# Editing a nanobody against a Rickettsiella DUF2750 protein

The target was a DUF2750 domain-containing protein from Rickettsiella: MIVKCNKIISPVTKEDLGDKSLWLVKGNKYVILALDWSSKDGIEAYIQTEHYKEPRFISLNGFEFISQMIPSSWAIKIQELGDEKIITMLPASWSHDGFFEDVENQELKAIELFNKEVEQIYREESII

The starting nanobody, numbered sequentially along its chain, was: QVQLVESGGGLVQAGDSLRVSCAGSGFDLSSYTVGWFRQAPGKEREFVASIRNTLFIFYADSVRGRFTISRDNAESMMYLQMNSLKPEDTAVYYCAAAGKSNVPAKPIEEVDYWGQGTQVTVSS

Here is the predicted structure of the unmutated complex.
């Protein structure tokens, strides 16, 4: 999946921030590594943003889909946090509790699985 | 007006448990990655734990296995359950909130809102 940034919308205030972002550039395209949906916040994408190597979640408000191809490695995880339902689509190898903590803590197997899936997703979109 | 309010701090003995809470006022915490930091006297503020959802929960090495972070988005609340407390856990505990695009909420310079802090004192 590939999205294009048409507007930079604050996830909190819902306002158009113009060109004021540390993470996003209007007109740039971003590869989606994972998707979240929540009943409260709508759709958010896990992407590698401008100026940061580590991916982060970005609201897709103000974005346009360029490619809607589903990465072959994705599975669905459903969560409930109080009255909020969350649907996450991400590589199956990332879907166990503690995986992202292990990546953050530089655990070798977690890093290898993380990088493998990132490379596979980029390759499927013909970027690398 | 956006405000984070901590509660539940106090004086306990080593080995005891304590639960601290954080409430959001003037905004919905469910739109944030939320976490806890602490500051002992004469030390820098340090990361303790953060939560976005069950996939994105992080702990400092010094508290992993003893502390549990959780959130209730319906009540706009976050909790830190602290078990097997040690004198080294004595600190002011701060609630922190960062926009959901900041995962995890580890860098202090990326925190959007801080609470006033609650004192936790663990006597030996």
């Amino acid at each position: 999946m590939i999205v294009k940034c048409n507007k930079i919308i604050s996830p909190v205030t819902k306002e158009d921030l113009g060109d004021k972002s540390l993470w996003l550039v209007k007109g740039n395209k971003y590869v989606i590594l994972a998707l979240d949906w929540s009943s409260k916040d709508g759709i958010e994408a896990y992407i590698q943003t401008e100026h940061y190597k580590e991916p982060r979640f970005i609201s897709l408000n103000g974005f346009e889909f360029i490619s809607q191809m589903i990465p072959s490695s994705w599975a669905i995880k459903i969560q409930e946090l109080g009255d909020e339902k969350i649907i996450t689509m991400l590589p199956a190898s990332w879907s166990h509790d503690g995986f992202f903590e292990d990546v953050e803590n530089q655990e070798l197997k977690a890093i290898e699985l993380f990088n493998k899936e990132v490379e596979q997703i980029y390759r499927e979109e013909s970027i690398i | 007006q956006v405000q984070l309010v901590e509660s539940g701090g106090g004086l306990v003995q080593a080995g005891d448990s304590l639960r601290v809470s954080c409430a959001g006022s003037g905004f919905d915490l469910s739109s944030y990655t939320v976490g806890w930091f602490r500051q002992a006297p004469g030390k820098e503020r340090e990361f303790v734990a953060s939560i976005r959802n069950t996939l994105f929960i992080f702990y400092a090495d010094s508290v992993r296995g003893r502390f549990t972070i959780s959130r209730d988005n319906a009540e706009s609340m976050m909790y830190l359950q602290m078990n097997s407390l040690k004198p080294e856990d004595t600190a002011v505990y701060y609630c922190a909130a960062a926009g959901k695009s900041n995962v995890p909420a580890k860098p202090i310079e990326e925190v959007d809102y801080w609470g006033q802090g609650t004192q936790v004192t663990v006597s030996s």

Every structure and outcome here is a computer prediction, with nothing measured in the lab.

Round 1. In the F56M variant, predicted recognition of the target was poorer. The binder's F56, in CDR2, lay against three aromatic target residues, Y46, F57 and F100. Methionine reached the same three, so the likely difference was the quality of the fit: a flexible chain may fill an aromatic patch less snugly than a flat, rigid ring. The starting sequence remained the working design.

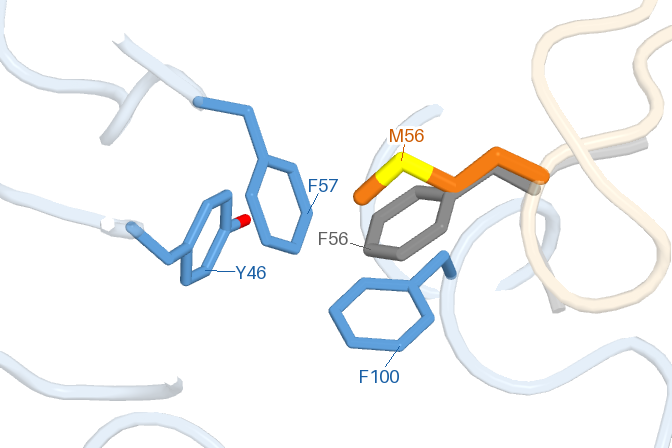
F56M beside target Y46, F57 and F100, with the old side chain in gray, the new one in orange and the target's residues in blue. Here and below, any dashes link polar atoms that lie close in one sampled model; the text follows the consensus of the predictions, so the two can differ.

Round 2. Y59A, also in CDR2, seemed to hurt binding in the model. Tyrosine and alanine both made a backbone hydrogen bond to target E101, so the contacts did not explain the drop. A longer side chain may help support the loop here. The edit was dropped.

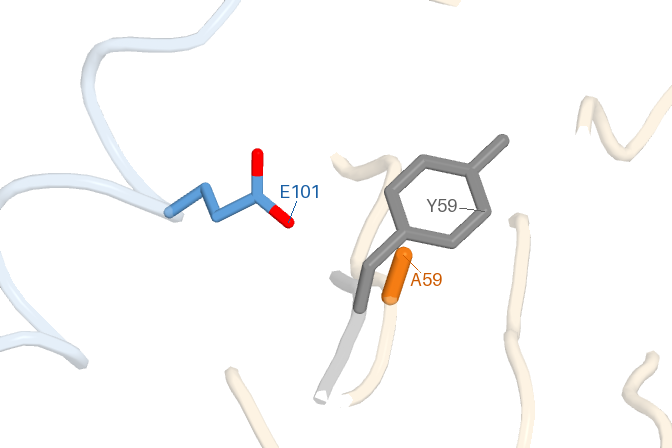
Y59A with target E101.

Round 3. T54E was predicted to leave binding about unchanged. In CDR2, the binder's T54 rested on target Q79 and hydrogen-bonded to it through both backbone and side chain. Glutamate lost the side-chain bond but kept the rest, suggesting that this bond was dispensable. The working design kept its threonine.

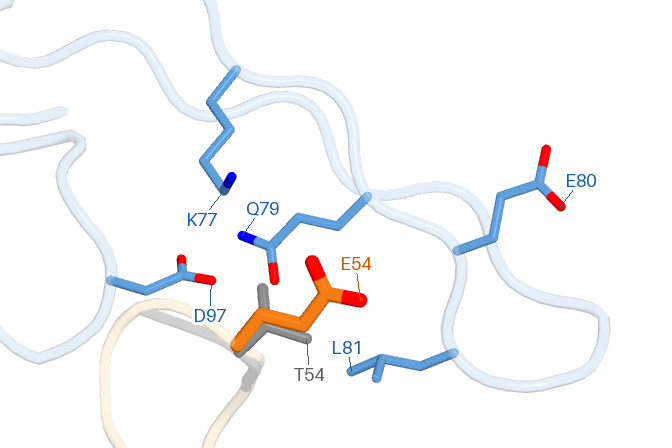
T54E among target K77, Q79, E80, L81 and D97.

Round 4. The I108A variant was expected to bind about as well as the working design. Neither isoleucine nor alanine at this CDR3 position made steady contact with the target, so trimming the side chain probably took nothing from the interface. The edit was not kept.

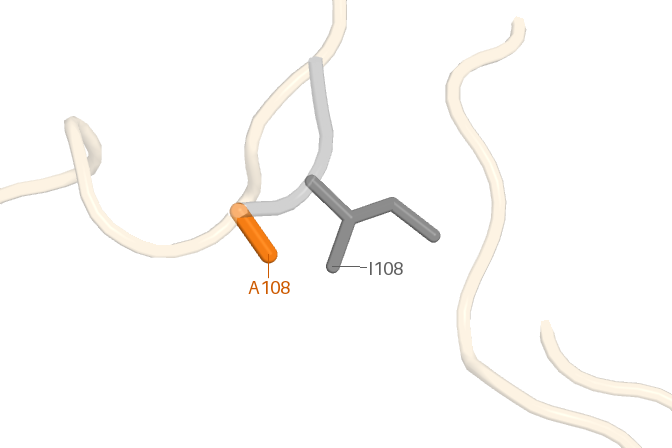
I108A, with no target residue near enough to be drawn.

Round 5. Y59R came out as a probable gain in predicted affinity. Arginine preserved the backbone hydrogen bond to target E101 and added a salt bridge to the same residue. Its long, positive side chain suited this acidic stretch of helix, offering a charge pairing that neither tyrosine nor alanine could. Elsewhere, binder N102 gained a hydrogen bond to target R56. Y59R entered the working design.

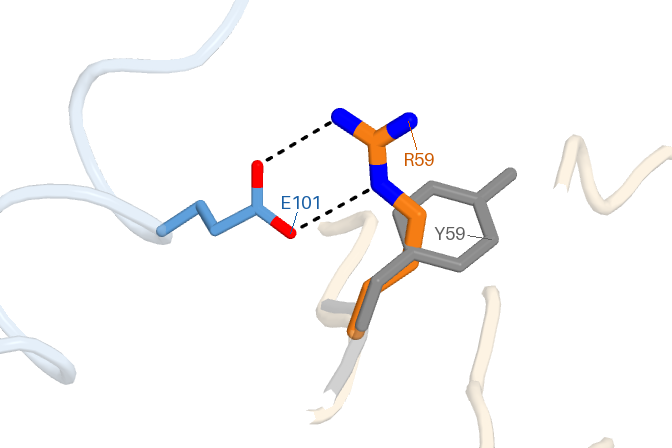
Y59R with target E101.

Round 6. Judged against the new working design, F56A reduced computed binding. Of the three target aromatics that phenylalanine had touched, alanine reached only F57, and the nanobody shifted its pose. Binder N53 and T54 found new hydrogen bonds, but binder R52 lost its salt bridge to target D36. Together with the methionine result, this suggested that the ring helped seat the whole loop. F56 stayed.

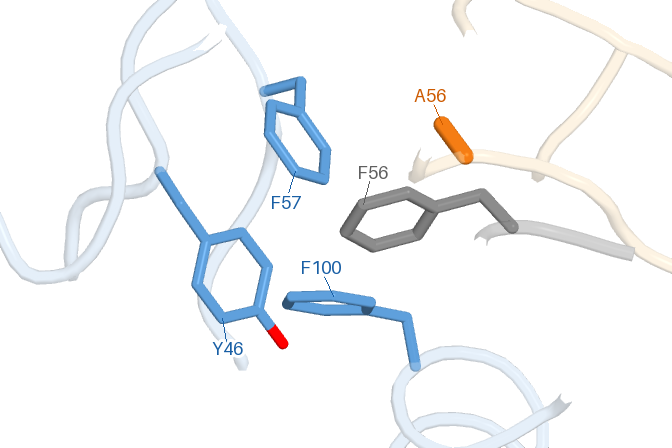
F56A beside target Y46, F57 and F100.

Round 7. In the S30R variant, modelled recognition was essentially intact. This CDR1 serine only grazed target K40, D41 and E84, whereas arginine lay against K40 and E84 without forming a salt bridge. Meanwhile, binder N102 and E110 both lost their bonds to target R56. The gains and losses may have cancelled, and the edit was set aside.

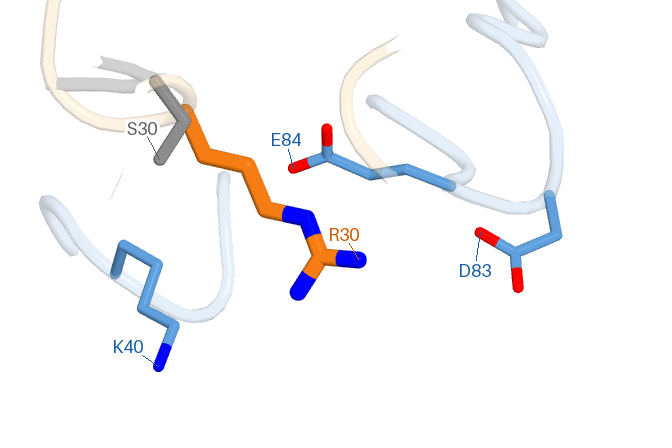
S30R near target K40, D83 and E84.

Round 8. N53Y appeared to weaken binding in the prediction. The binder's small CDR2 asparagine had sat against target Q79. Tyrosine instead hydrogen-bonded to target D36 and leaned on I86, while binder F56 lost touch with target Y46. The bulkier residue may have bought its new contacts by disturbing the aromatic packing nearby. N53 was retained.

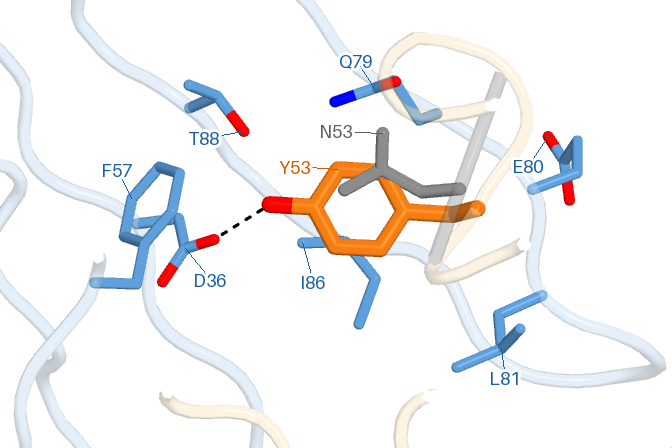
N53Y among target D36, F57, Q79, E80, L81, I86 and T88.

Round 9. L55N was predicted to weaken binding severely. In CDR2, the binder's leucine nestled against target K77, T88 and S95. Asparagine made hydrogen bonds to K77 and T88, but its packing shrank to K77 alone. Although these target residues are polar, lysine and threonine also offer nonpolar carbon surfaces, and covering those was probably worth more than hydrogen bonds that must compete with water. The edit was discarded.

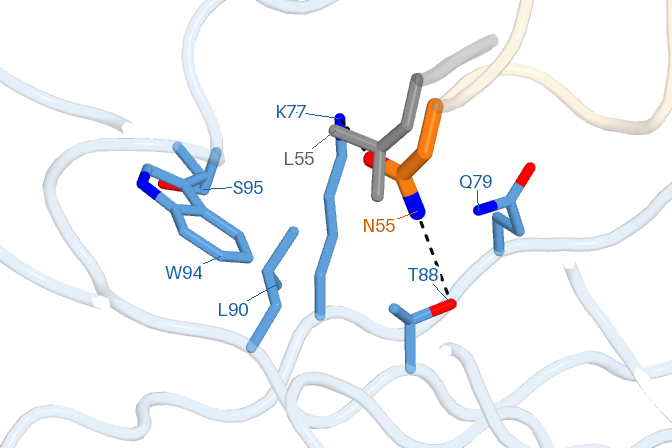
L55N among target K77, Q79, T88, L90, W94 and S95.

Round 10. The L55V variant was also expected to bind less well, though the drop was smaller. Valine still touched target K77 and T88 and picked up F100, but it no longer reached S95. Staying hydrophobic apparently softened the loss, while the shorter, differently branched side chain seemed a poorer fit than leucine. L55 stayed in place.

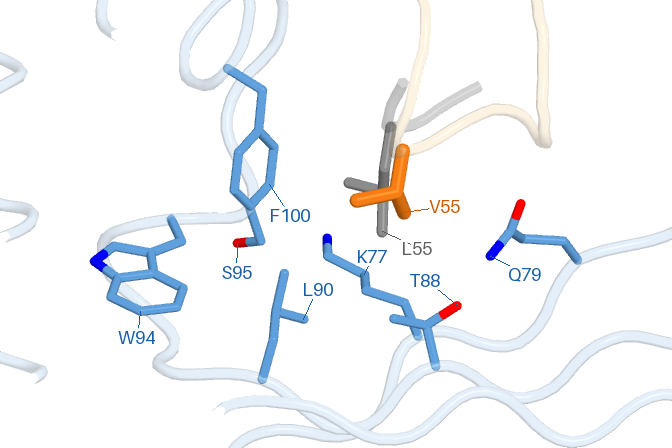
L55V among target K77, Q79, T88, L90, W94, S95 and F100.

Round 11. F58Y probably meant a loss of affinity, according to the model. The binder's F58, in CDR2, lay across target F100, E101 and E104 on a helix. Tyrosine kept both glutamate contacts but lost F100. Its extra hydroxyl may have nudged the ring away from its aromatic partner, so even this conservative edit was left out.

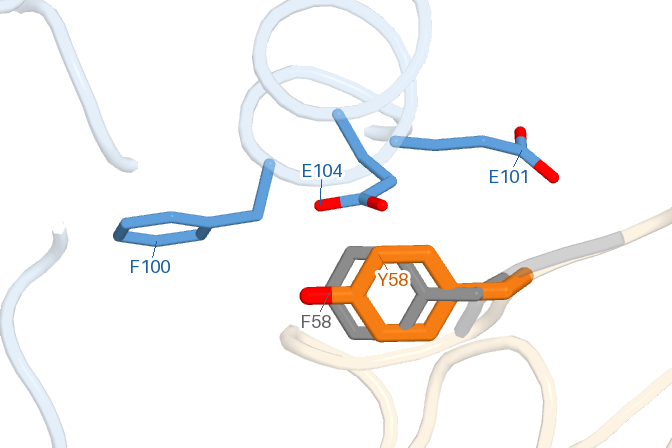
F58Y against target F100, E101 and E104.

Round 12. The computed effect of F58V on binding was a reduction. Valine held on to target E104 alone, giving up F100 and E101. It was hydrophobic, but presumably too short to span the helix surface as phenylalanine had. The working design was unchanged.

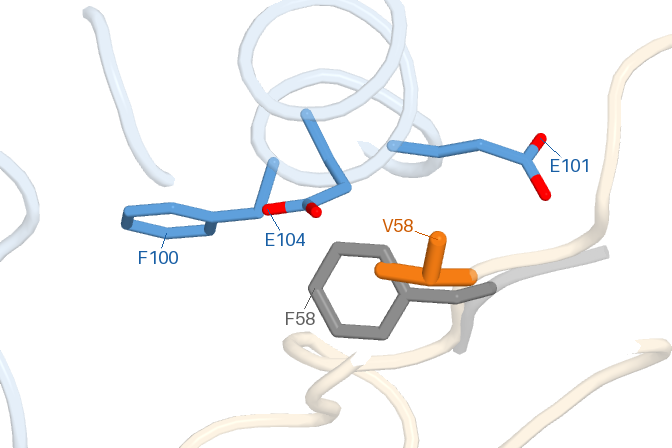
F58V against target F100, E101 and E104.

Round 13. In the P104I variant, predicted recognition was better. The CDR3 proline had hardly reached the target's E104, whereas isoleucine packed against it. Binder S101 also gained a backbone-to-backbone hydrogen bond with target F57, and binder L55 gained packing and a backbone bond with target Q79, though a few contacts elsewhere disappeared. The benefit may have come both from covering the glutamate's carbon chain and from letting the loop settle differently. P104I joined Y59R in the working design.

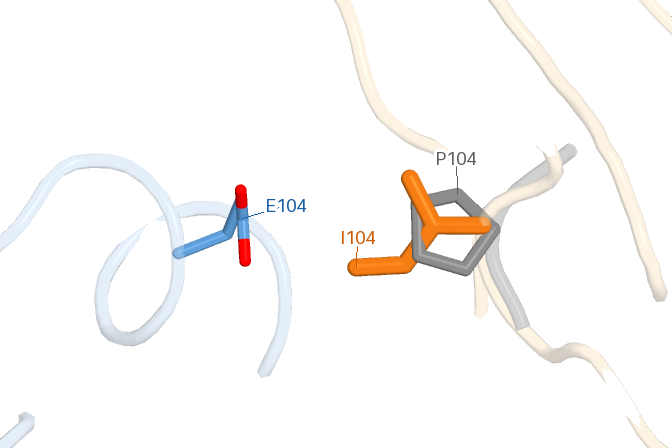
P104I with target E104.

Round 14. N53R seemed to hurt modelled binding badly. Arginine left target Q79 to form salt bridges with D36, D41 and E44, hydrogen-bond to S38 and touch I86. However, binder T54 and L55 both lost their backbone bonds to Q79, and L55 came away from target S95. As with tyrosine, a large residue here apparently pulled its CDR2 neighbors out of place, and the charge pairing did not make up for it. The edit was rejected.

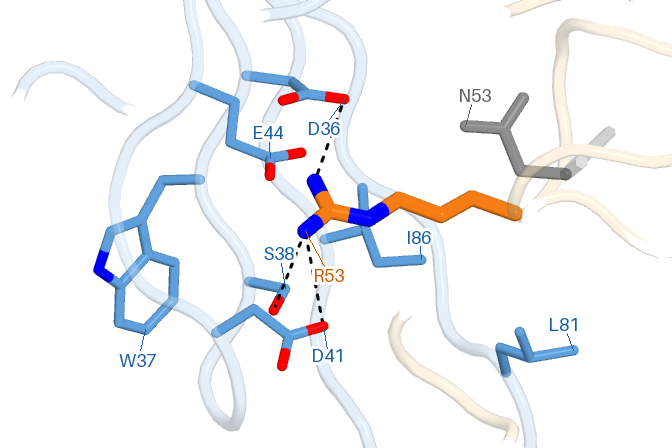
N53R among target D36, W37, S38, D41, E44, L81 and I86.

Round 15. S101A was predicted to make no real difference to binding. Like serine, alanine at this CDR3 position touched target W23 and made the backbone-to-backbone hydrogen bond with F57. Neither contact evidently needed the hydroxyl. The working design kept serine.

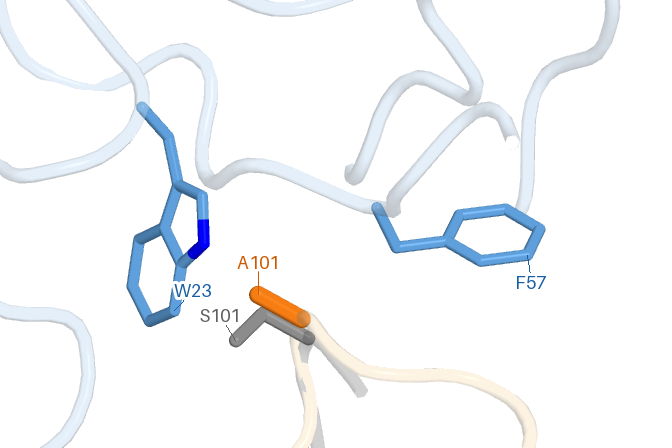
S101A beside target W23 and F57.

Round 16. The E110M variant was expected to bind about the same. In CDR3, the binder's glutamate had formed a salt bridge with target R56, while methionine lay against target W23 instead. Binder S101 and N102 picked up hydrogen bonds to R56, which, along with the new packing, may have offset the lost bridge. The edit was not carried forward.

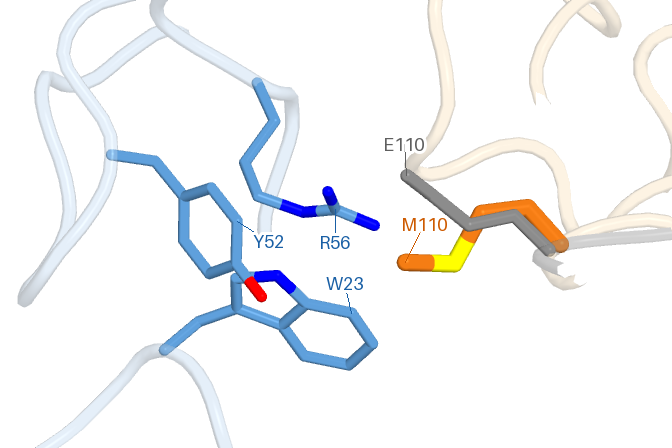
E110M near target W23, Y52 and R56.

Round 17. V103P looked like a gain in computed affinity. The CDR3 valine had touched target F57, and proline packed against both R56 and F57. Binder N102 also settled against R56, and binder K100 gained a salt bridge to target E44. Proline restricts the backbone, so it may have held the loop in a shape that suited this target strand. V103P was added to the working design.

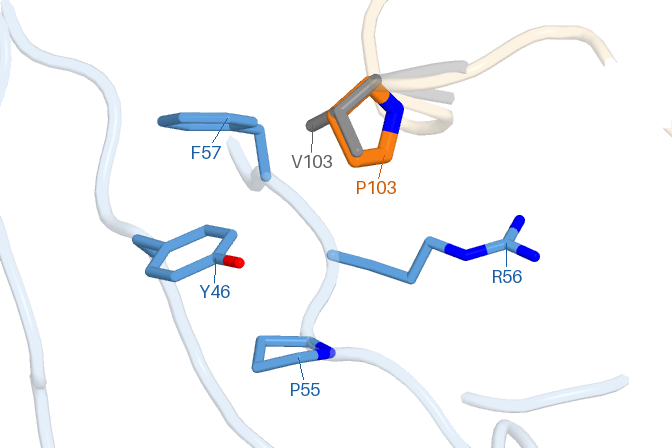
V103P among target Y46, P55, R56 and F57.

Round 18. Against that working design, F58S lowered predicted binding. Serine only brushed target E101 and E104 and made no contact with F100. All three replacements at this position had lost F100, which pointed to that ring-to-ring contact as the likely reason phenylalanine did best. F58 was kept.

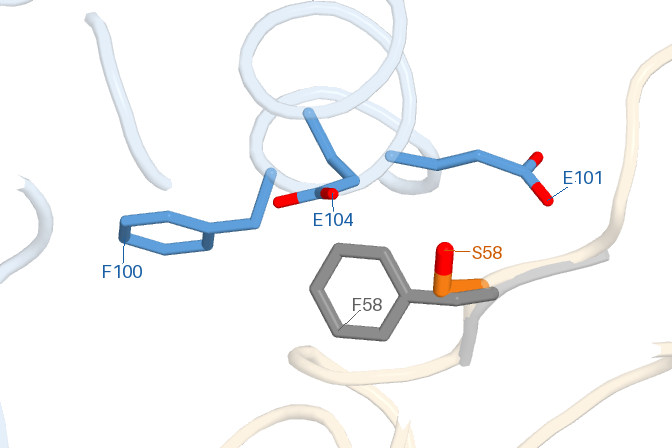
F58S near target F100, E101 and E104.

The best design overall was Y59R/V103P/P104I. It was predicted to bind far better than the starting nanobody, and its interface was modelled with confidence. Its sequence was: QVQLVESGGGLVQAGDSLRVSCAGSGFDLSSYTVGWFRQAPGKEREFVASIRNTLFIFRADSVRGRFTISRDNAESMMYLQMNSLKPEDTAVYYCAAAGKSNPIAKPIEEVDYWGQGTQVTVSS

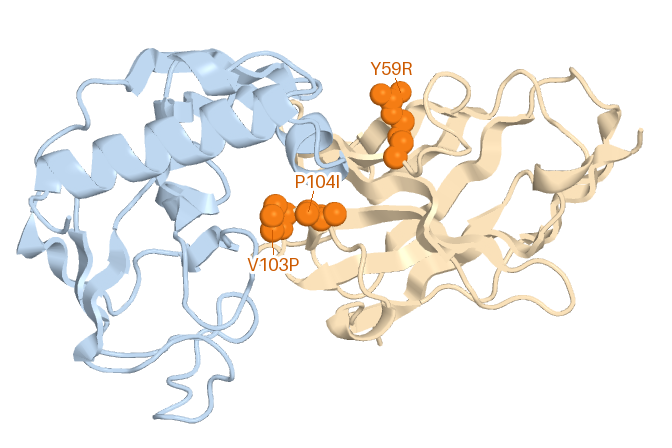
The whole final complex, with the target in pale blue, the binder in pale orange and the side chains that differ from the start as orange spheres.

What did this target want? The predictions favored a closely fitted hydrophobic core in the binder's CDR2: leucine at 55 against target K77, T88 and S95, phenylalanine at 56 against target Y46, F57 and F100, and phenylalanine at 58 across target F100, E101 and E104. Beside that core, they favored a compact asparagine at 53, which left the backbone of binder residues 54 and 55 bonded to target Q79.

Around the core, they favored positive charge facing the target's acidic residues, most clearly arginine at binder position 59 for target E101. Binder R52, R64, K100 and K106 also formed salt bridges, though no edit tested them. In CDR3, the preference was for proline at 103 against target R56 and F57, and isoleucine at 104 against target E104. Binder positions 30, 54, 101, 108 and 110 each tolerated the one substitution tried, without benefit.

The predictions argued against shrinking the core side chains or making them more polar, trimming position 59 to alanine, and putting a large residue at 53. New hydrogen bonds and salt bridges did not pay when they came at the expense of CDR2's fit.